The target is a low molecular weight phosphatase family protein from Clostridia.

Target sequence: MNTFDKVIFVCNGNTCRSPMAATVMANLKQDIISESRGMVVLFPEPYNPKAVAVAAKHNMIIPNNSAKQLLNEDFGNDTLVLAMNSHMKQKIYDEYSEAINVYTLSEYAGEPEQDIKDPYGKGIEEYNACFEMICRLVGKVAEYLDGLSEEKEDKGEEQ

Starting minibinder: QSALERLEELEEEVRENPEKVEELFQELSKMFEEAISQIKNPEEREEAEKAYERLRKEAKSYKDEEELRVLFRKAVGFFEYILEKLSQ

Predicted starting complex, target first:
Amino acid sequence: MNTFDKVIFVCNGNTCRSPMAATVMANLKQDIISESRGMVVLFPEPYNPKAVAVAAKHNMIIPNNSAKQLLNEDFGNDTLVLAMNSHMKQKIYDEYSEAINVYTLSEYAGEPEQDIKDPYGKGIEEYNACFEMICRLVGKVAEYLDGLSEEKEDKGEEQ
Amino acid sequence: QSALERLEELEEEVRENPEKVEELFQELSKMFEEAISQIKNPEEREEAEKAYERLRKEAKSYKDEEELRVLFRKAVGFFEYILEKLSQ
């Protein structure tokens, strides 16, 4: 099966990069469930206000949710997991016995050398640069996933 | 001195003295253990203990002082969350 029902974006704290990515995907592709998780979540922390503000500046509304810890039950054959960098991808495979379908966002977008830096603790300009990079990379992923759906339809499957 | 006042002082000390973050983290850890032990609801206490263990694991595996300072700020937020639970 080459198609996914869900995409989970993973960053460290689930308050900035992964909520941004999930929001961008949800705006670009409504036929997939877009969620986010963190590698280290200590409490249901609200999303970072700078991340929310930057998304709004680009006409995207990050839902009023809170940080959620990545768990083994989040993995599955129909779920794509996109980590913010290679170190995090490796950590997921090392720590989660059920890990499957884990890639970096950048490698899945065709830019395997690109890491998405954590803007935490920095100014609004760094958050904006992070958001714009995420928009570009998620856009490439969304186009790739649309191509898979179109390939399936072209093979004559009934709708 | 209230726990919140001490927490604010620790946060400022880390900001002003980043090389002391490990020492200051040890003090914060003692504050965590005391606060978590006071949580009355067993399910909430267990969740806090799991989160605290996650925090301790990350504190042992940090790669540089910047990572530990980021973790310290997350720890401050977690402690504030625990104090809110205790006040209810």

All structures and binding outcomes here come from computer prediction rather than measurement.

What does L55Q/R73E do to the binder's predicted affinity? In the starting design, our first baseline, L55 of helix 3 rests against target L42, and R73 of helix 4 lies against target Y120. It lowers it sharply, and no reliable complex emerges. A polar glutamine may be a poor partner for leucine, and glutamate reverses the charge beside Y120, but the two effects cannot be separated.

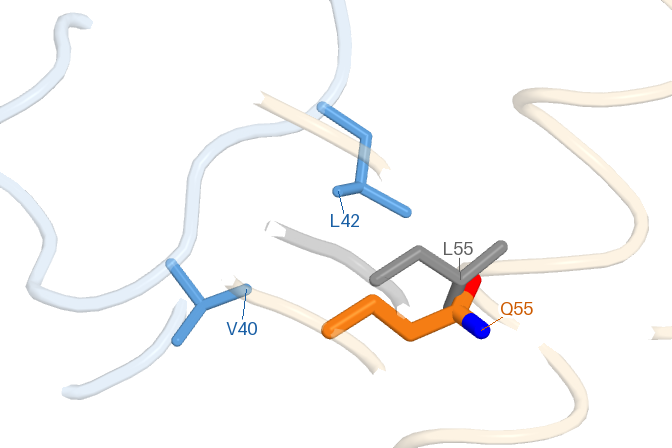
L55Q near target V40 and L42, with the old side chain in gray, the new one in orange and target residues in blue. Only one of the repeated predictions is pictured each time, with dashes for its possible hydrogen bonds; the text counts only contacts that most of the models share.

Is A51V/V70L expected to make the binder stick better? Binder A51, in helix 3, touches target L42, while V70, in helix 4, has no lasting contact with the target. No, predicted binding is much worse, with no dependable placement of the binder. Branched valine might crowd L42, though the larger leucine could also disturb the binder's own packing.

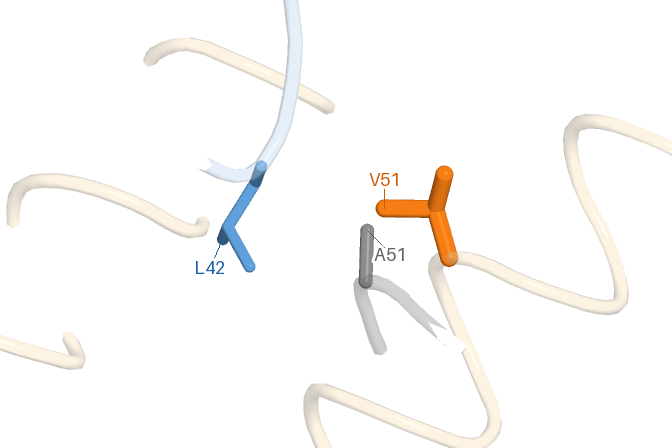
A51V beside target L42.

Will A75V/Y81H let the binder engage the target more strongly? Both sit in helix 4, where A75 grazes target L42 and Y81 lies against target F43 and P44. No, far less strongly in the prediction, and the binding arrangement becomes uncertain. Histidine offers a smaller, more polar ring to two nonpolar partners, and valine adds bulk near L42. Either could be responsible.

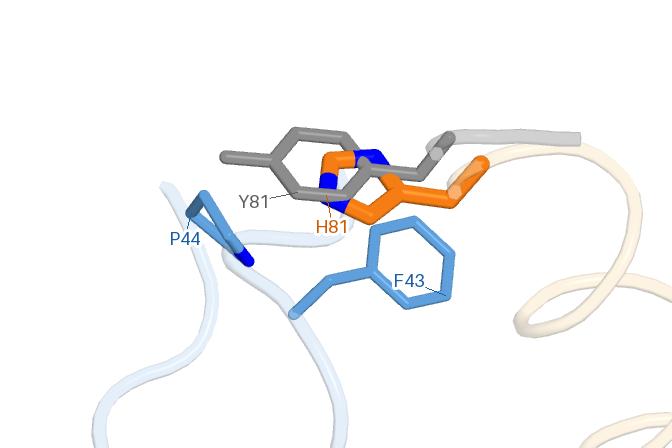
Y81H beside target F43 and P44.

Is K63H/K74S predicted to improve on the baseline? The binder's loop residue K63 leans on target H87, and K74, in helix 4, brushes target N12, G13, L42 and F43. No, the two designs are roughly equal. H63 keeps the contact with H87, and S74 still skims L42 and F43. Neither lysine seems essential in this setting, and the baseline stays.

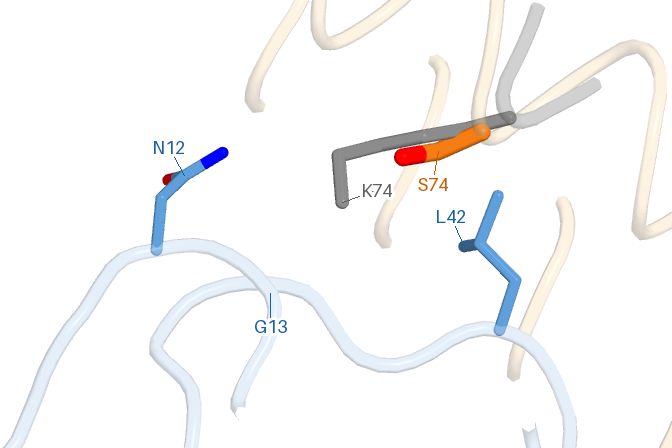
K74S with target N12, G13 and L42.

How would Y81E change the binder's engagement? This candidate alters only the tyrosine that covers target F43 and P44. Modelled engagement weakens greatly, leaving no trustworthy complex. Phenylalanine and proline both pair well with aromatic rings, so a likely explanation is that glutamate removes that broad surface and brings a charge to a nonpolar patch.

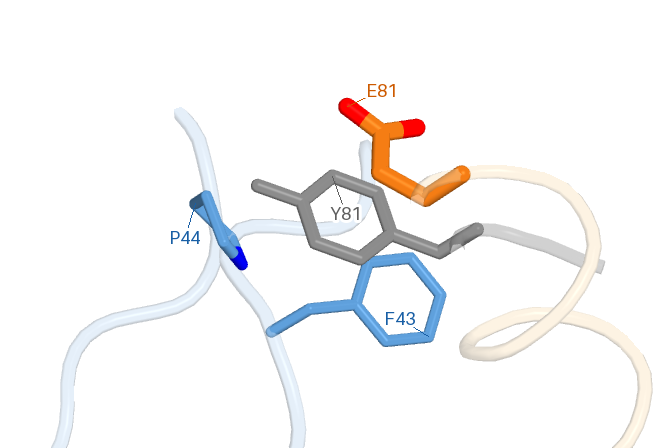
Y81E beside target F43 and P44.

Does A51D leave predicted affinity intact? The only group at stake is the alanine methyl that meets target L42. No, affinity drops steeply, and the binder finds no convincing position. Aspartate is larger and charged, and it would probably have to shed water to fit against a leucine that offers nothing in return.

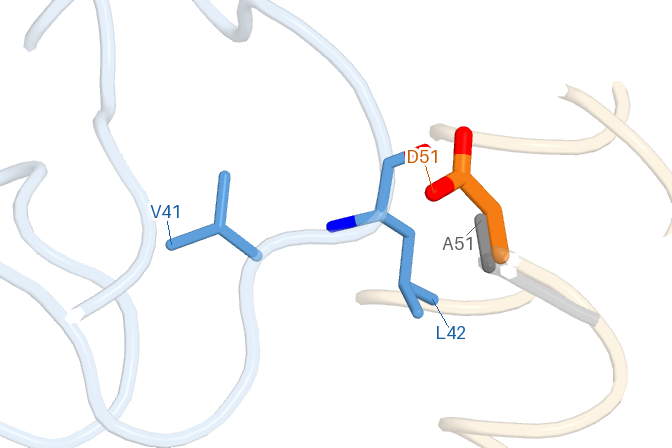
A51D near target V41 and L42.

What does K63T do to predicted affinity? It shortens the loop side chain that rests on target H87 and removes its positive charge. It raises it, and this candidate becomes the baseline. T63 makes no steady contact with the target, while binder R73 gains a hydrogen bond to target Y120. The benefit therefore looks indirect, perhaps a loop adjustment that seats helix 4 better. K63T is carried forward.

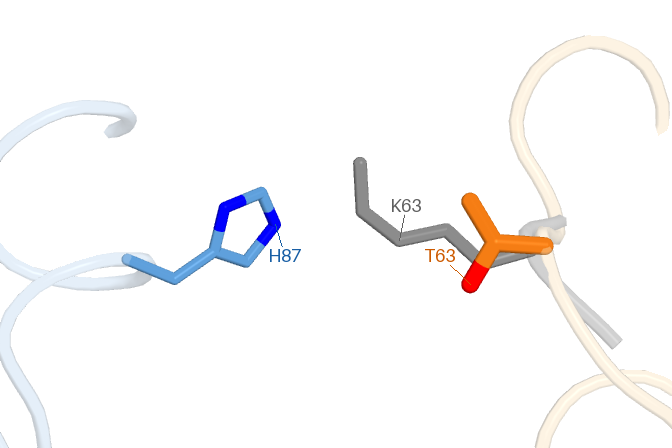
K63T near target H87.

Would F78L/Y81M make the binder stick better? In the current baseline, these helix 4 aromatics meet the same target loop, F78 at L42 and Y81 at F43 and P44. No, computed binding is far worse, and no credible complex forms. Both replacements are hydrophobic, which suggests that the size or flat shape of at least one ring matters as well.

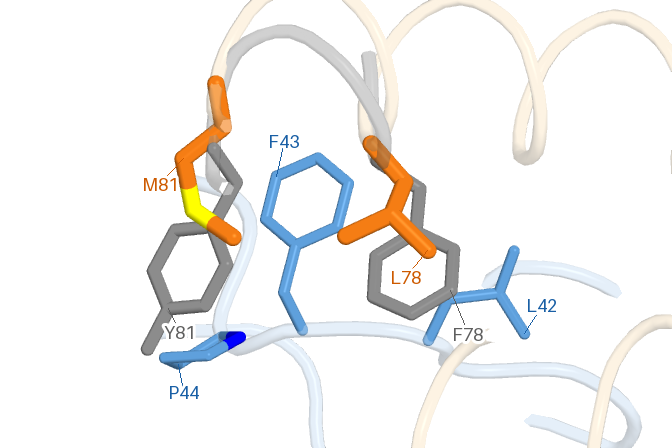
F78L/Y81M with target L42, F43 and P44.

Will L55I/R73F let the binder engage more strongly? Binder L55 touches target L42. R73 now lies along target Y120, hydrogen bonds to it and forms a salt bridge with target E45. No, much less strongly, the prediction says, and it cannot settle on a binding arrangement. Phenylalanine can supply neither of arginine's polar interactions, and isoleucine's branch near the backbone may fit L42 poorly. Their shares of the loss are unknown.

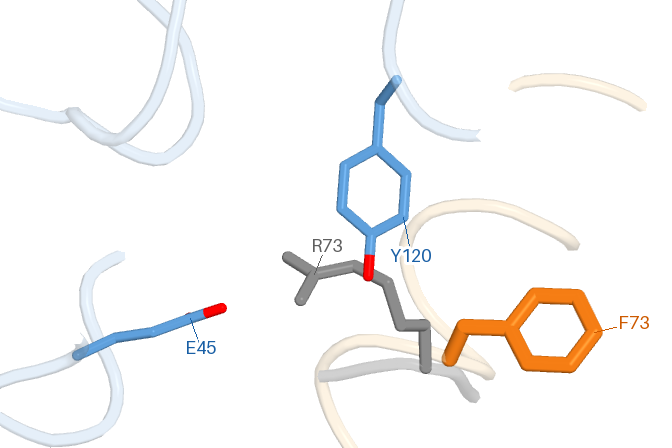
R73F near target E45 and Y120.

Is A75G predicted to be an improvement? In this baseline, the helix 4 alanine has no persistent contact with the target. No, it is a step backward. G75 grazes target L42, but binder K74 loses a hydrogen bond to the backbone of target V40, and binder E58 comes near the like-charged target E95. Glycine may loosen the helix or remove support beneath neighbouring residues.

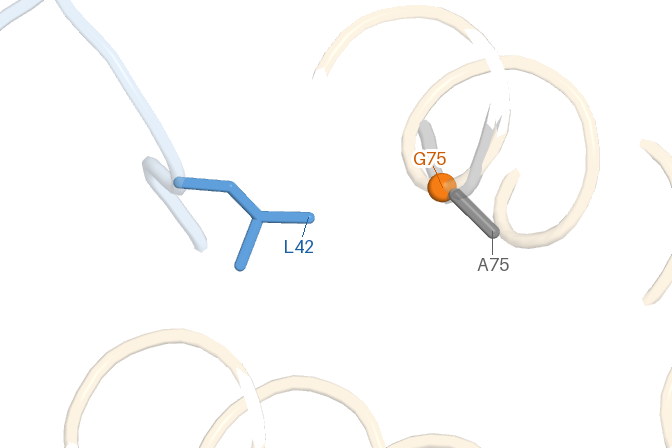
A75G near target L42.

How would R69I/F78L change engagement? Both are in helix 4, with R69 against target Y120 and F78 against target L42. Predicted engagement weakens. I69 loses touch with the target, although L78 reaches L42 and F43. Binder A51 leaves L42, while binder R54 moves its backbone hydrogen bond from target V41 to M39 and leans on L42 instead of Q69. The interface appears to shift, through either substitution or both. Since a complex survives with L78 here, Y81M probably contributed to the earlier, larger loss.

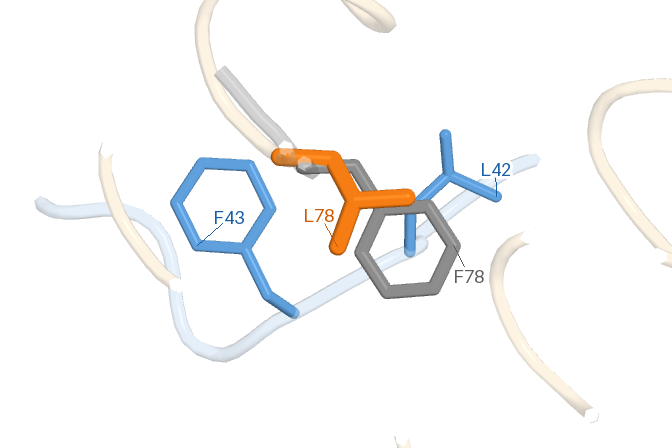
F78L beside target L42 and F43.

Does A51I/E58Q leave affinity intact? Along helix 3, A51 contacts target L42 and E58 forms a salt bridge with target K91. No, predicted affinity falls heavily, and the binder's placement becomes unreliable. Glutamine gives up the charge pairing, while isoleucine may overfill the space by L42. The latter would agree with the valine and aspartate candidates, but neither substitution is isolated here.

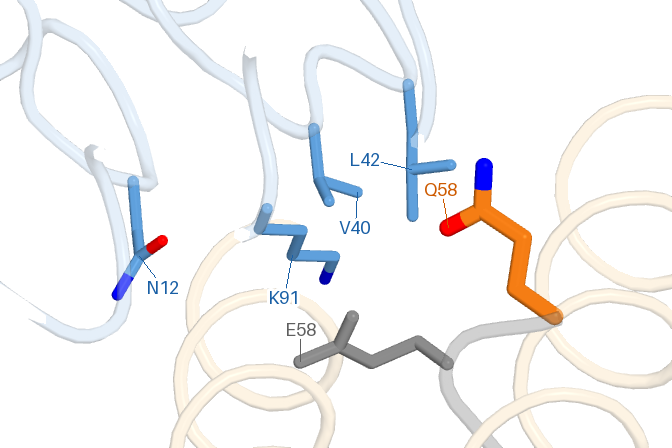
E58Q with target N12, V40, L42 and K91.

What does R54K do to predicted affinity? This helix 3 arginine hydrogen bonds to the backbone of target V41 and to target Q69, and also rests against Q69. It lowers it greatly. K54 keeps both hydrogen bonds but leans on V40 instead. Elsewhere, binder K57 loses its salt bridge to target E95, and binder R73 and K74 lose their hydrogen bonds to target Y120 and V40. Arginine's broad, flat tip may hold an alignment that lysine cannot, despite the same charge.

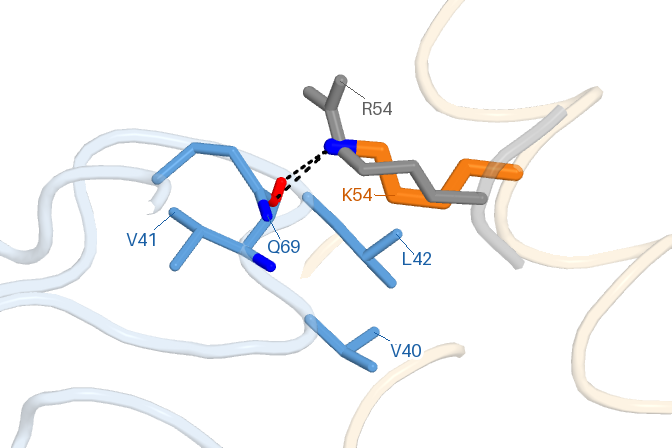
R54K with target V40, V41, L42 and Q69.

Does A51P make the binder stick better? It puts a rigid ring in place of the alanine touching target L42. No, modelled binding gets worse. P51 still touches L42, but the bonds from binder K57, R73 and K74 to target E95, Y120 and V40 disappear, and binder E58 approaches the negative E95. Proline lacks the backbone hydrogen donor a helix needs, so it may distort helix 3.

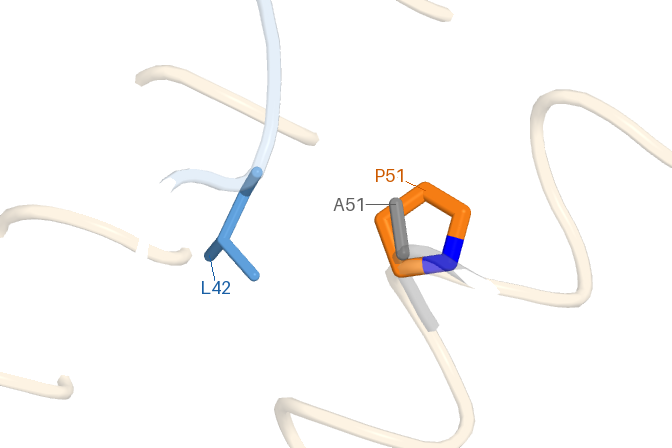
A51P beside target L42.

Will A51G/Y81W let the binder engage more strongly? Binder A51 meets target L42, and Y81 covers target F43 and P44. Yes, more strongly according to the prediction, and both substitutions are kept. G51 only grazes L42, binder R54 now rests against that leucine, and W81 retains F43 and P44. The gain comes even though binder E58 moves near target E95. Glycine may make room while tryptophan offers a wider aromatic face, but neither can be credited alone.

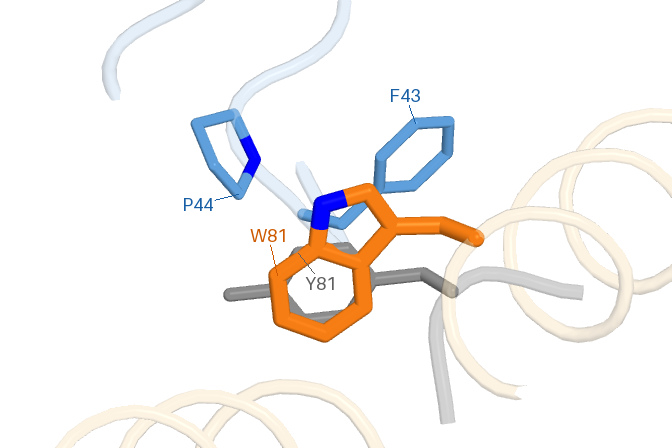
Y81W beside target F43 and P44.

The best design carries A51G/K63T/Y81W. Its predicted binding is far better than that of the starting design, and its interface is modelled with confidence.

Final minibinder: QSALERLEELEEEVRENPEKVEELFQELSKMFEEAISQIKNPEEREEAEKGYERLRKEAKSYTDEEELRVLFRKAVGFFEWILEKLSQ

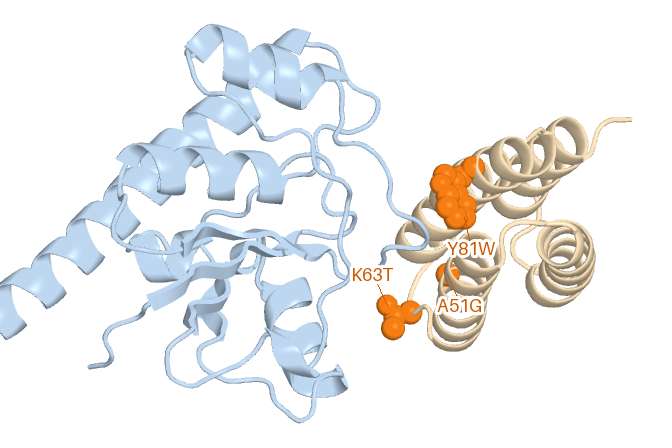
The final complex, with the target in pale blue, the binder in pale orange and side chains that differ from the start as orange spheres.

The predictions favor a binder that fits closely around the target loop from V40 to P44. Binder L55 and F78 provide nonpolar cover for L42, with F78 also reaching F43, though neither was changed alone. Position 81 appears to need a large aromatic, tyrosine or tryptophan, over F43 and P44. Position 51 does best when very small, as alanine or as glycine paired with W81.

Around this core, the predictions favor arginine at binder position 54 to hydrogen bond with the V41 backbone and Q69. The best design also keeps E58 paired with target K91, R73 against Y120 and K74 bonded to the V40 backbone, although the evidence for each comes from double substitutions, and serine was tolerated at 74 in one of them. Threonine is preferred to lysine at loop position 63, even without a direct contact.

The predictions argue against negative charge at 51 or 81, proline at 51, lysine at 54 and glycine at 75. With less certainty, they also discourage branched side chains at 51 and trading the aromatics at 78 and 81 for smaller residues.